# A nanobody against the paired helices of a DUF465 domain

## The starting interface

The target is a bacterial DUF465 domain-containing protein, possibly shown here as a single domain of a longer chain. The binder is a nanobody of 114 residues. Structures and binding effects alike are computed in this chapter; none is an experimental observation. Residues are numbered sequentially along each chain as shown, so the nanobody positions do not follow an antibody numbering scheme.

Target sequence: MLGENHSIHHEFPDFHQKIDALVDADPTFKALVLEHDKLDKQIRGLEMRESPISDPEMERLKQERIRLKDTIYHRLG

Starting design: QVQLVESGGGLVQVGGSLRLSCVVSGSISDLGIMGWYRQAPGKRREMVADILVTGTAVYAGSVKGRFTISRDNAKKTSYLQMNNVKPEDTGVYYCRLIGYSDYWGQGTQVTVSS

Computed backbone of the complex, before any changes:
């Protein structure tokens, strides 16, 4: 999927330059963004394929993505 | 109300080992990133290690290969295993929780003696 490295950029359109700067300077922030975008790709792939993953398991993945997004947001502020 | 309590600090000989623990107490549903930071006298507080909710660990270059961070989400606890300690590891070690809010422990002293 084209543009996956930009998934967190789509969530935070006003912070593109700060996100890029933190990814370059902060290895923990870089790890956060990579983990979030990997999980987001996983979730989108499962939804598009109508995968046999259970509804509670899909909800768990979506909650984990939300937690990563919130942690990223906290570090942007 | 969320509180972070460090334990395991103390005196350790150069080349020795020490294990720090941080227990998160209070009403919290989101553990987030758990981390360990340290501050030597007259210096800035610096990151030692962070561990993501997924279990991915990130280390400062000065401790990589010597320290290991881990977490037990069921016990709401993070651990810092300090091996092959050096005099420059001396300082106050703070645990940190980054989730919806940012929380710090009170710190525990680690002193490396020769």

The modelled site lies on helical parts of the target. One stretch runs from Pro27 to Glu35, the other from Glu64 to Arg75. Together they offer a few nonpolar side chains (Ala31, Leu32, Leu68) among charged and polar ones.

CDR2 of the nanobody supplies most of the starting contacts. Leu52 lies against target Ala31, Leu32 and Glu35, while Val58 covers Pro27 and Thr28. Around them, Asp50 hydrogen-bonds to Thr28, and both Thr54 and Thr56 hydrogen-bond to Glu35. From CDR1, Ile33 rests against Leu32 and Thr71 of the target, and Asp30 forms a salt bridge with Arg67. CDR3 contributes little, and its Arg96 sits near target Arg75, a pairing of like charges.

## The CDR3 tip near His74

The first substitution, Y100R, replaces a large aromatic residue in CDR3 with a long, positively charged one. Predicted affinity increases, and the substitution is carried forward. The local contacts do not explain the gain: Tyr100 only grazes target His74, and Arg100 does the same. Elsewhere, Ile33 gains contact with Thr28, whereas the salt bridge between binder Asp30 and target Arg67 disappears from the model. The improvement therefore comes despite the loss of an apparently favourable charge pair, and its cause remains open.

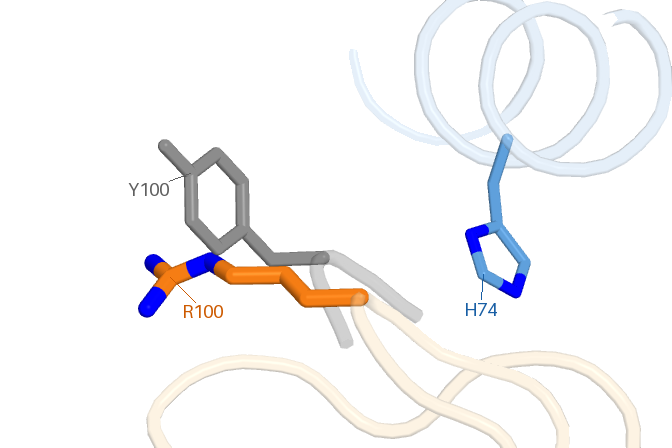
Close-up of Y100R, with the old binder side chain in gray, the new one in orange and target residue His74 in blue. Dashes in these pictures mark polar contacts in a single prediction; some don't hold up in repeat predictions, and the text doesn't count them.

At the neighbouring CDR3 position, S101G removes a small polar side chain. The modelled interface is essentially unchanged, so the best design so far keeps Ser101. Serine has no lasting contact with the target, and Gly101 merely brushes His74. With so little at stake before or after, a neutral result is plausible.

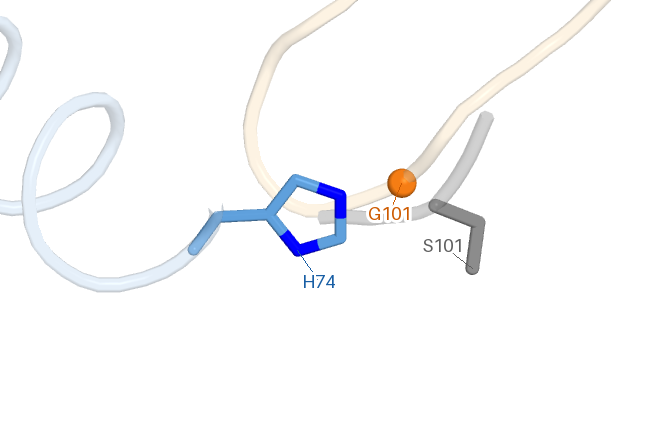
Close-up of S101G, shown with target residue His74.

I98L, also in CDR3, exchanges one nonpolar side chain for another of the same size. Predicted affinity stays about level, and Ile98 is retained. Ile98 makes only slight contact with target Arg75, while Leu98 rests against it more fully. This extra contact brings no visible benefit, perhaps because a nonpolar side chain gains little from a charged neighbour.

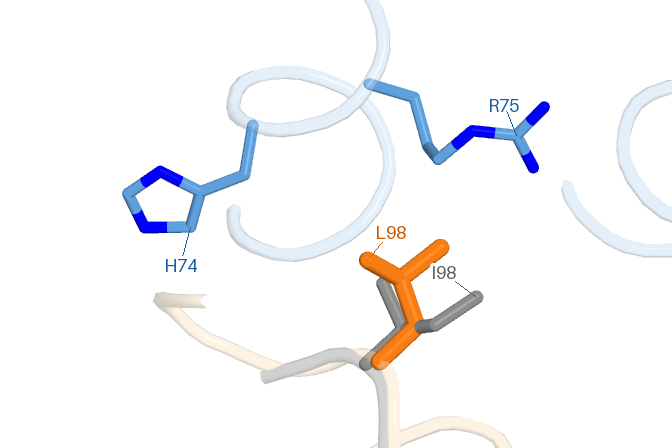
Close-up of I98L, shown with target residues His74 and Arg75.

## Leu52 in CDR2 and Arg100 in CDR3

L52T puts a smaller, polar side chain in the middle of CDR2. The substitution is predicted to destabilize the complex severely, and the best design so far retains Leu52. Before the change, Leu52 lies against Ala31, Leu32 and Glu35 of the target. With Thr52, the model no longer places the nanobody dependably, so no new contacts can be read from it. The likely reason is the loss of nonpolar surface where the target presents Ala31 and Leu32.

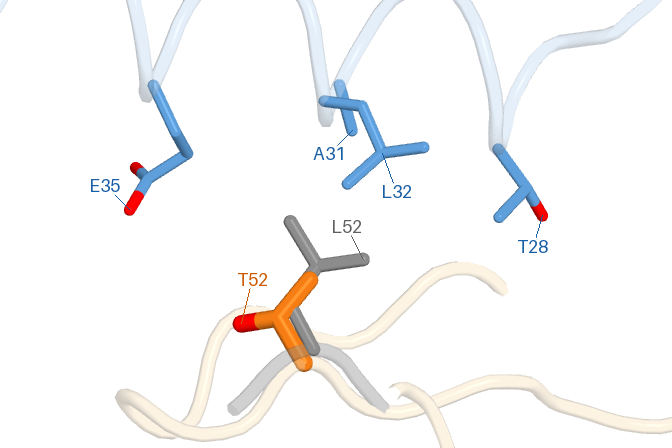
Close-up of L52T, with the variant laid onto the earlier design's pose and target residues Thr28, Ala31, Leu32 and Glu35 shown.

In CDR3, R100K keeps the positive charge but changes the side chain that carries it. The predicted affinity is about the same, and Arg100 stays. The contacts, however, look richer: Lys100 lies against target Asp70 and forms a salt bridge with it, and its backbone hydrogen-bonds to His74, where Arg100 had only a light touch on His74. The contacts do not show why these additions fail to improve the prediction. A new salt bridge in a model is evidently no guarantee of a better design.

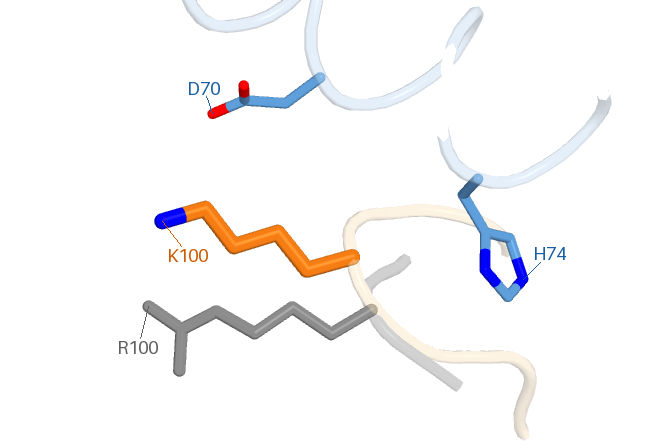
Close-up of R100K, shown with target residues Asp70 and His74.

## The polar contacts of CDR2 with Glu35 and Glu64

T54H introduces a larger, aromatic and still polar side chain in CDR2. The modelled interface neither improves nor deteriorates appreciably, and Thr54 is kept. Thr54 hydrogen-bonds to target Glu35 and also touches Glu64 and Leu68. His54 hydrogen-bonds to Glu64 instead, while Ile33 loses its contact with Thr71. One reading is that the new hydrogen bond offsets the one given up, since either glutamate can serve as a polar partner.

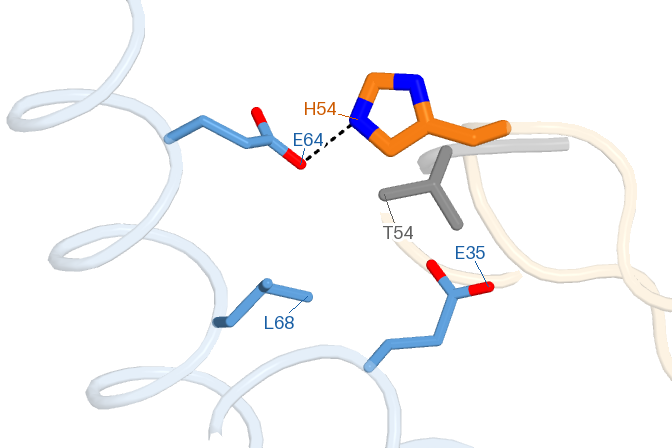
Close-up of T54H, shown with target residues Glu35, Glu64 and Leu68.

Two positions further along, T56L trades a polar side chain for a nonpolar one. Predicted affinity decreases, so Thr56 remains in the best design so far. The threonine hydrogen-bonds to target Glu35; Leu56 still lies against that glutamate but cannot hydrogen-bond through its side chain. Leaving a charged residue facing a nonpolar one is a probable cost.

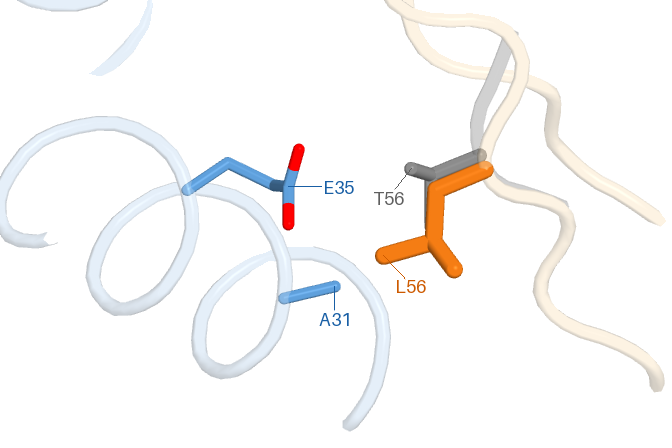
Close-up of T56L, shown with target residues Ala31 and Glu35.

T56R tests a long, positively charged side chain at the same position. It leaves predicted affinity roughly where it was, and Thr56 is again retained. Arg56 replaces the hydrogen bond to Glu35 with a salt bridge and lies along the same residue. The opposite charges suit each other, which may be why arginine is tolerated where leucine is not, although it offers no predicted advantage over threonine.

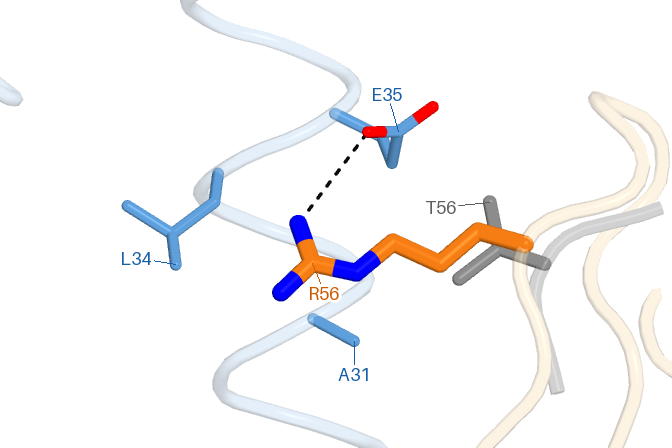
Close-up of T56R, shown with target residues Ala31, Leu34 and Glu35.

## Position 53 against Arg67 and Leu68

V53F enlarges a nonpolar CDR2 side chain and makes it aromatic. The substitution is predicted to stabilize the complex, and Phe53 enters the best design so far. Val53 makes only marginal contact with target Leu68, whereas Phe53 rests against both Arg67 and Leu68. Ile33 loses its contact with Thr71 in the same model. The larger nonpolar surface at position 53 probably outweighs that loss.

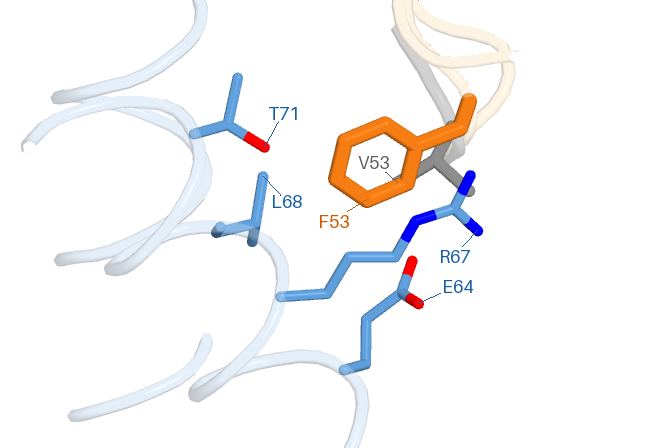
Close-up of V53F, shown with target residues Glu64, Arg67, Leu68 and Thr71.

F53L keeps the position nonpolar but removes the aromatic ring. The modelled interface deteriorates, and Phe53 stays. Leu53 retains just a faint contact with Arg67 and none with Leu68. Ile33 recovers its contact with Thr71, but this does not rescue the design. Taken with the valine result, this suggests that the size of the side chain matters here, and not only its nonpolar character.

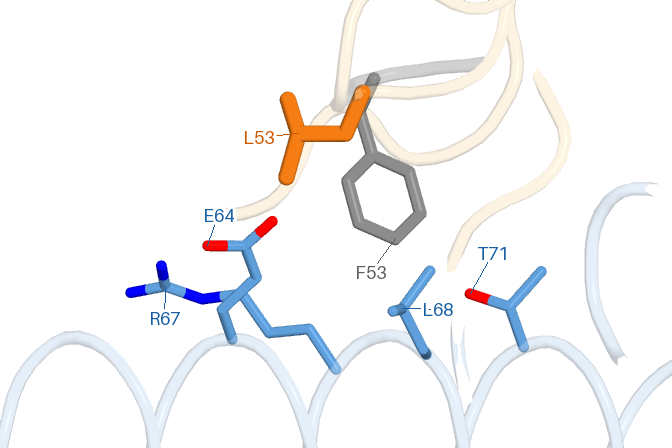
Close-up of F53L, shown with target residues Glu64, Arg67, Leu68 and Thr71.

## The Thr28 and Glu35 contacts of CDR2

D50H replaces a negatively charged side chain with a polar aromatic one. There is no meaningful change in predicted affinity, and Asp50 is kept. Both residues lie against target Thr28 and hydrogen-bond to it. Because threonine is uncharged, a negative charge opposite it may not be essential, and the preserved contacts fit the level outcome.

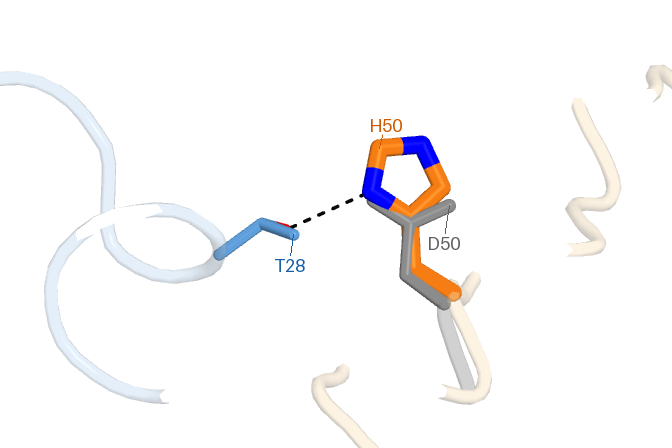
Close-up of D50H, shown with target residue Thr28.

T56D returns to position 56, this time with a negatively charged side chain. It is predicted to destabilize the complex, and Thr56 remains in place. The threonine hydrogen-bonds to Glu35 and lies against it; Asp56 keeps the proximity but sets one negative charge beside another. The neighbouring Thr54 also loses its hydrogen bond to Glu35. Repulsion between like charges is a reasonable explanation, and it agrees with the tolerance of arginine at this position.

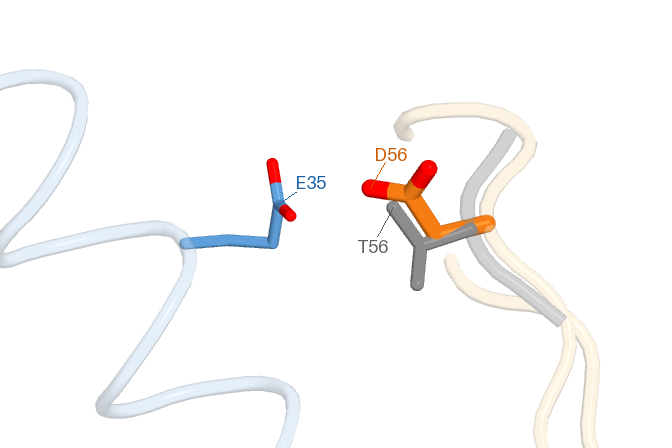
Close-up of T56D, shown with target residue Glu35.

## Positions 52, 101 and 54

L52I changes the shape of the side chain at position 52 while keeping it nonpolar and equal in size. The modelled interface improves, and Ile52 is carried forward. Both the old and the new residue rest against target Ala31 and Leu32, so the direct contacts do not account for the gain. Elsewhere, Ile33 regains Thr71 and Arg100 now lies against His74, while framework Arg71 comes near target Arg67, a pairing of like charges. Whether the two added contacts cause the improvement cannot be settled from the model.

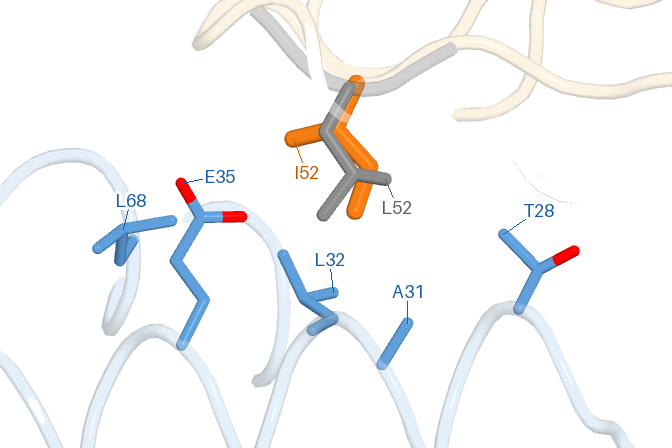
Close-up of L52I, shown with target residues Thr28, Ala31, Leu32, Glu35 and Leu68.

S101H places a much larger, polar aromatic side chain in CDR3. Predicted affinity holds steady, and Ser101 is retained. Neither serine nor histidine has a lasting contact with the target. The position appears to lie outside the working interface, which would explain why both glycine and histidine are neutral there.

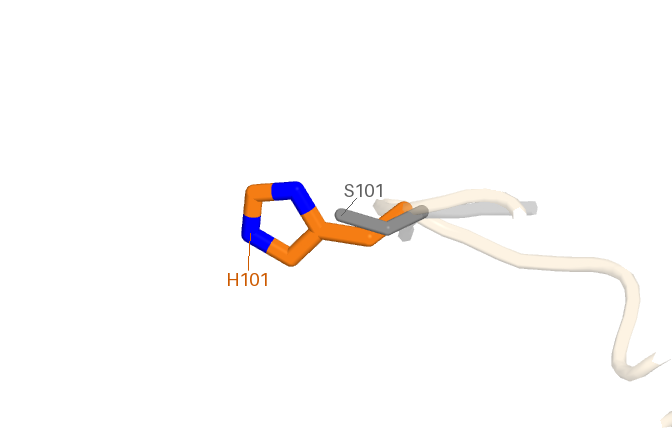
Close-up of S101H, where no target residue is close enough to be drawn.

T54H is then tried again, now in a design that also carries Phe53 and Ile52. This time the predicted affinity decreases sharply, and Thr54 stays. His54 again gives up the hydrogen bond to Glu35 for one to Glu64, and it rests against Glu64 alone, where Thr54 touches both glutamates. Arg100 moves from His74 to a salt bridge with Asp70, and the like-charge approach of Arg71 to Arg67 disappears. Losing the link to Glu35 may contribute, but the same loss was neutral earlier, so the contacts do not explain the difference in size. The effect of a substitution evidently depends on the design that receives it.

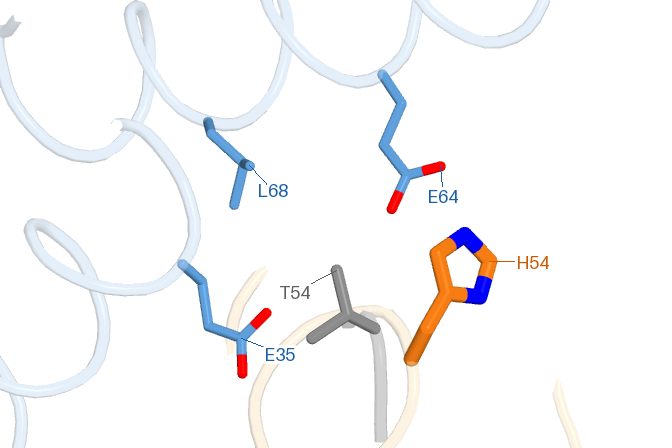
Close-up of T54H in the later design, shown with target residues Glu35, Glu64 and Leu68.

## Phe53 and Val58 at two sides of CDR2

F53D replaces the aromatic side chain with a small, negatively charged one. The substitution is predicted to destabilize the complex strongly, and Phe53 is retained. Its contacts with Arg67 and Leu68 vanish, and Asp53 instead sits near Glu64, another negative charge. Ile52 gains contact with Glu35, and Arg71 no longer approaches Arg67, yet neither change compensates. Lost nonpolar contact and charge repulsion both offer plausible reasons.

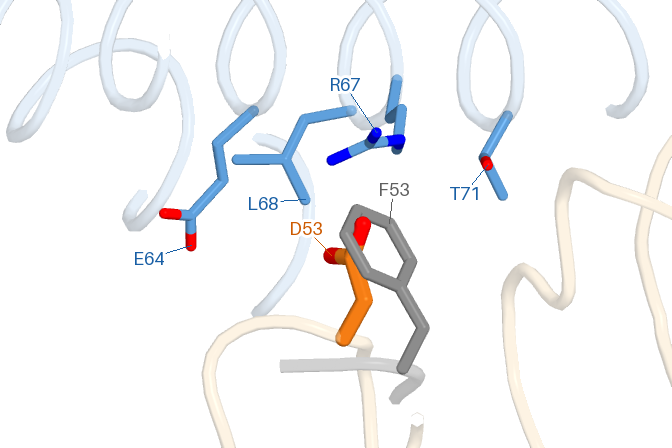
Close-up of F53D, shown with target residues Glu64, Arg67, Leu68 and Thr71.

V58L extends a nonpolar side chain at the far side of CDR2. Predicted affinity is about the same, and Val58 is kept. Val58 already covers target Pro27 and Thr28; Leu58 covers both and also reaches Ala31, while Ile98 settles against Arg75. The added contact is small, and valine may already fill the role this position offers.

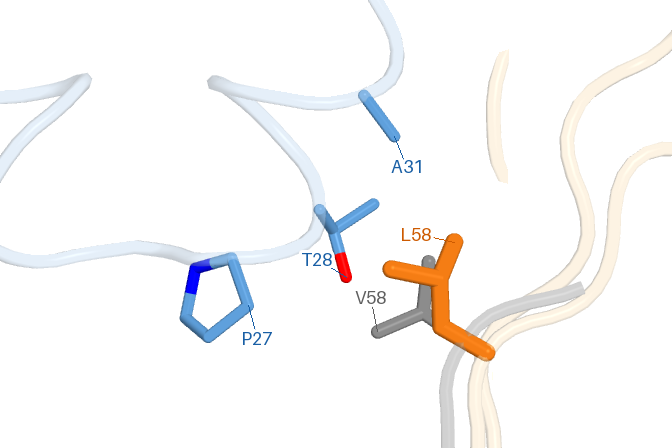
Close-up of V58L, shown with target residues Pro27, Thr28 and Ala31.

## The final interface and what the target favors

The best design overall is the starting nanobody with L52I/V53F/Y100R. Its predicted affinity is far higher than that of the starting design, although the model of its interface carries only moderate confidence.

Final design: QVQLVESGGGLVQVGGSLRLSCVVSGSISDLGIMGWYRQAPGKRREMVADIIFTGTAVYAGSVKGRFTISRDNAKKTSYLQMNNVKPEDTGVYYCRLIGRSDYWGQGTQVTVSS

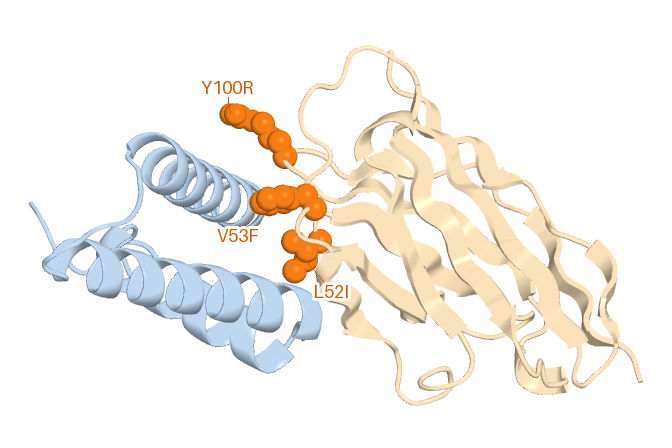
The whole final complex, with the target in pale blue, the binder in pale orange and the side chains that differ from the start as orange spheres.

The predictions favor a binder whose CDR2 combines a nonpolar core with polar flanks. Position 52 faces Ala31 and Leu32 and calls for a branched nonpolar side chain: isoleucine is predicted to be better than leucine, and threonine is very poor. Position 53 favors a large aromatic residue against Arg67 and Leu68. Valine and leucine are weaker there, and aspartate, close to Glu64, is to be avoided. Position 58 accepts valine or leucine beside Pro27 and Thr28.

Around this core, the target's glutamates set the terms. Position 56 should offer Glu35 a hydrogen bond or a positive charge, as threonine and arginine do; leucine and aspartate are both predicted to weaken binding. Threonine is the safer choice at position 54, since histidine is neutral in one design and strongly unfavourable in another. At position 50, aspartate and histidine serve equally well opposite Thr28.

CDR3 gives fewer clear lessons. Arginine at position 100 is predicted to be better than tyrosine, and lysine matches it, which is consistent with a preference for positive charge, though the contacts do not prove one. Positions 98 and 101 tolerate the changes tried and offer little leverage. Ile33 in CDR1 touches Thr28 and Thr71 in the final model, but no substitution tests it, so its importance remains an inference from contact alone.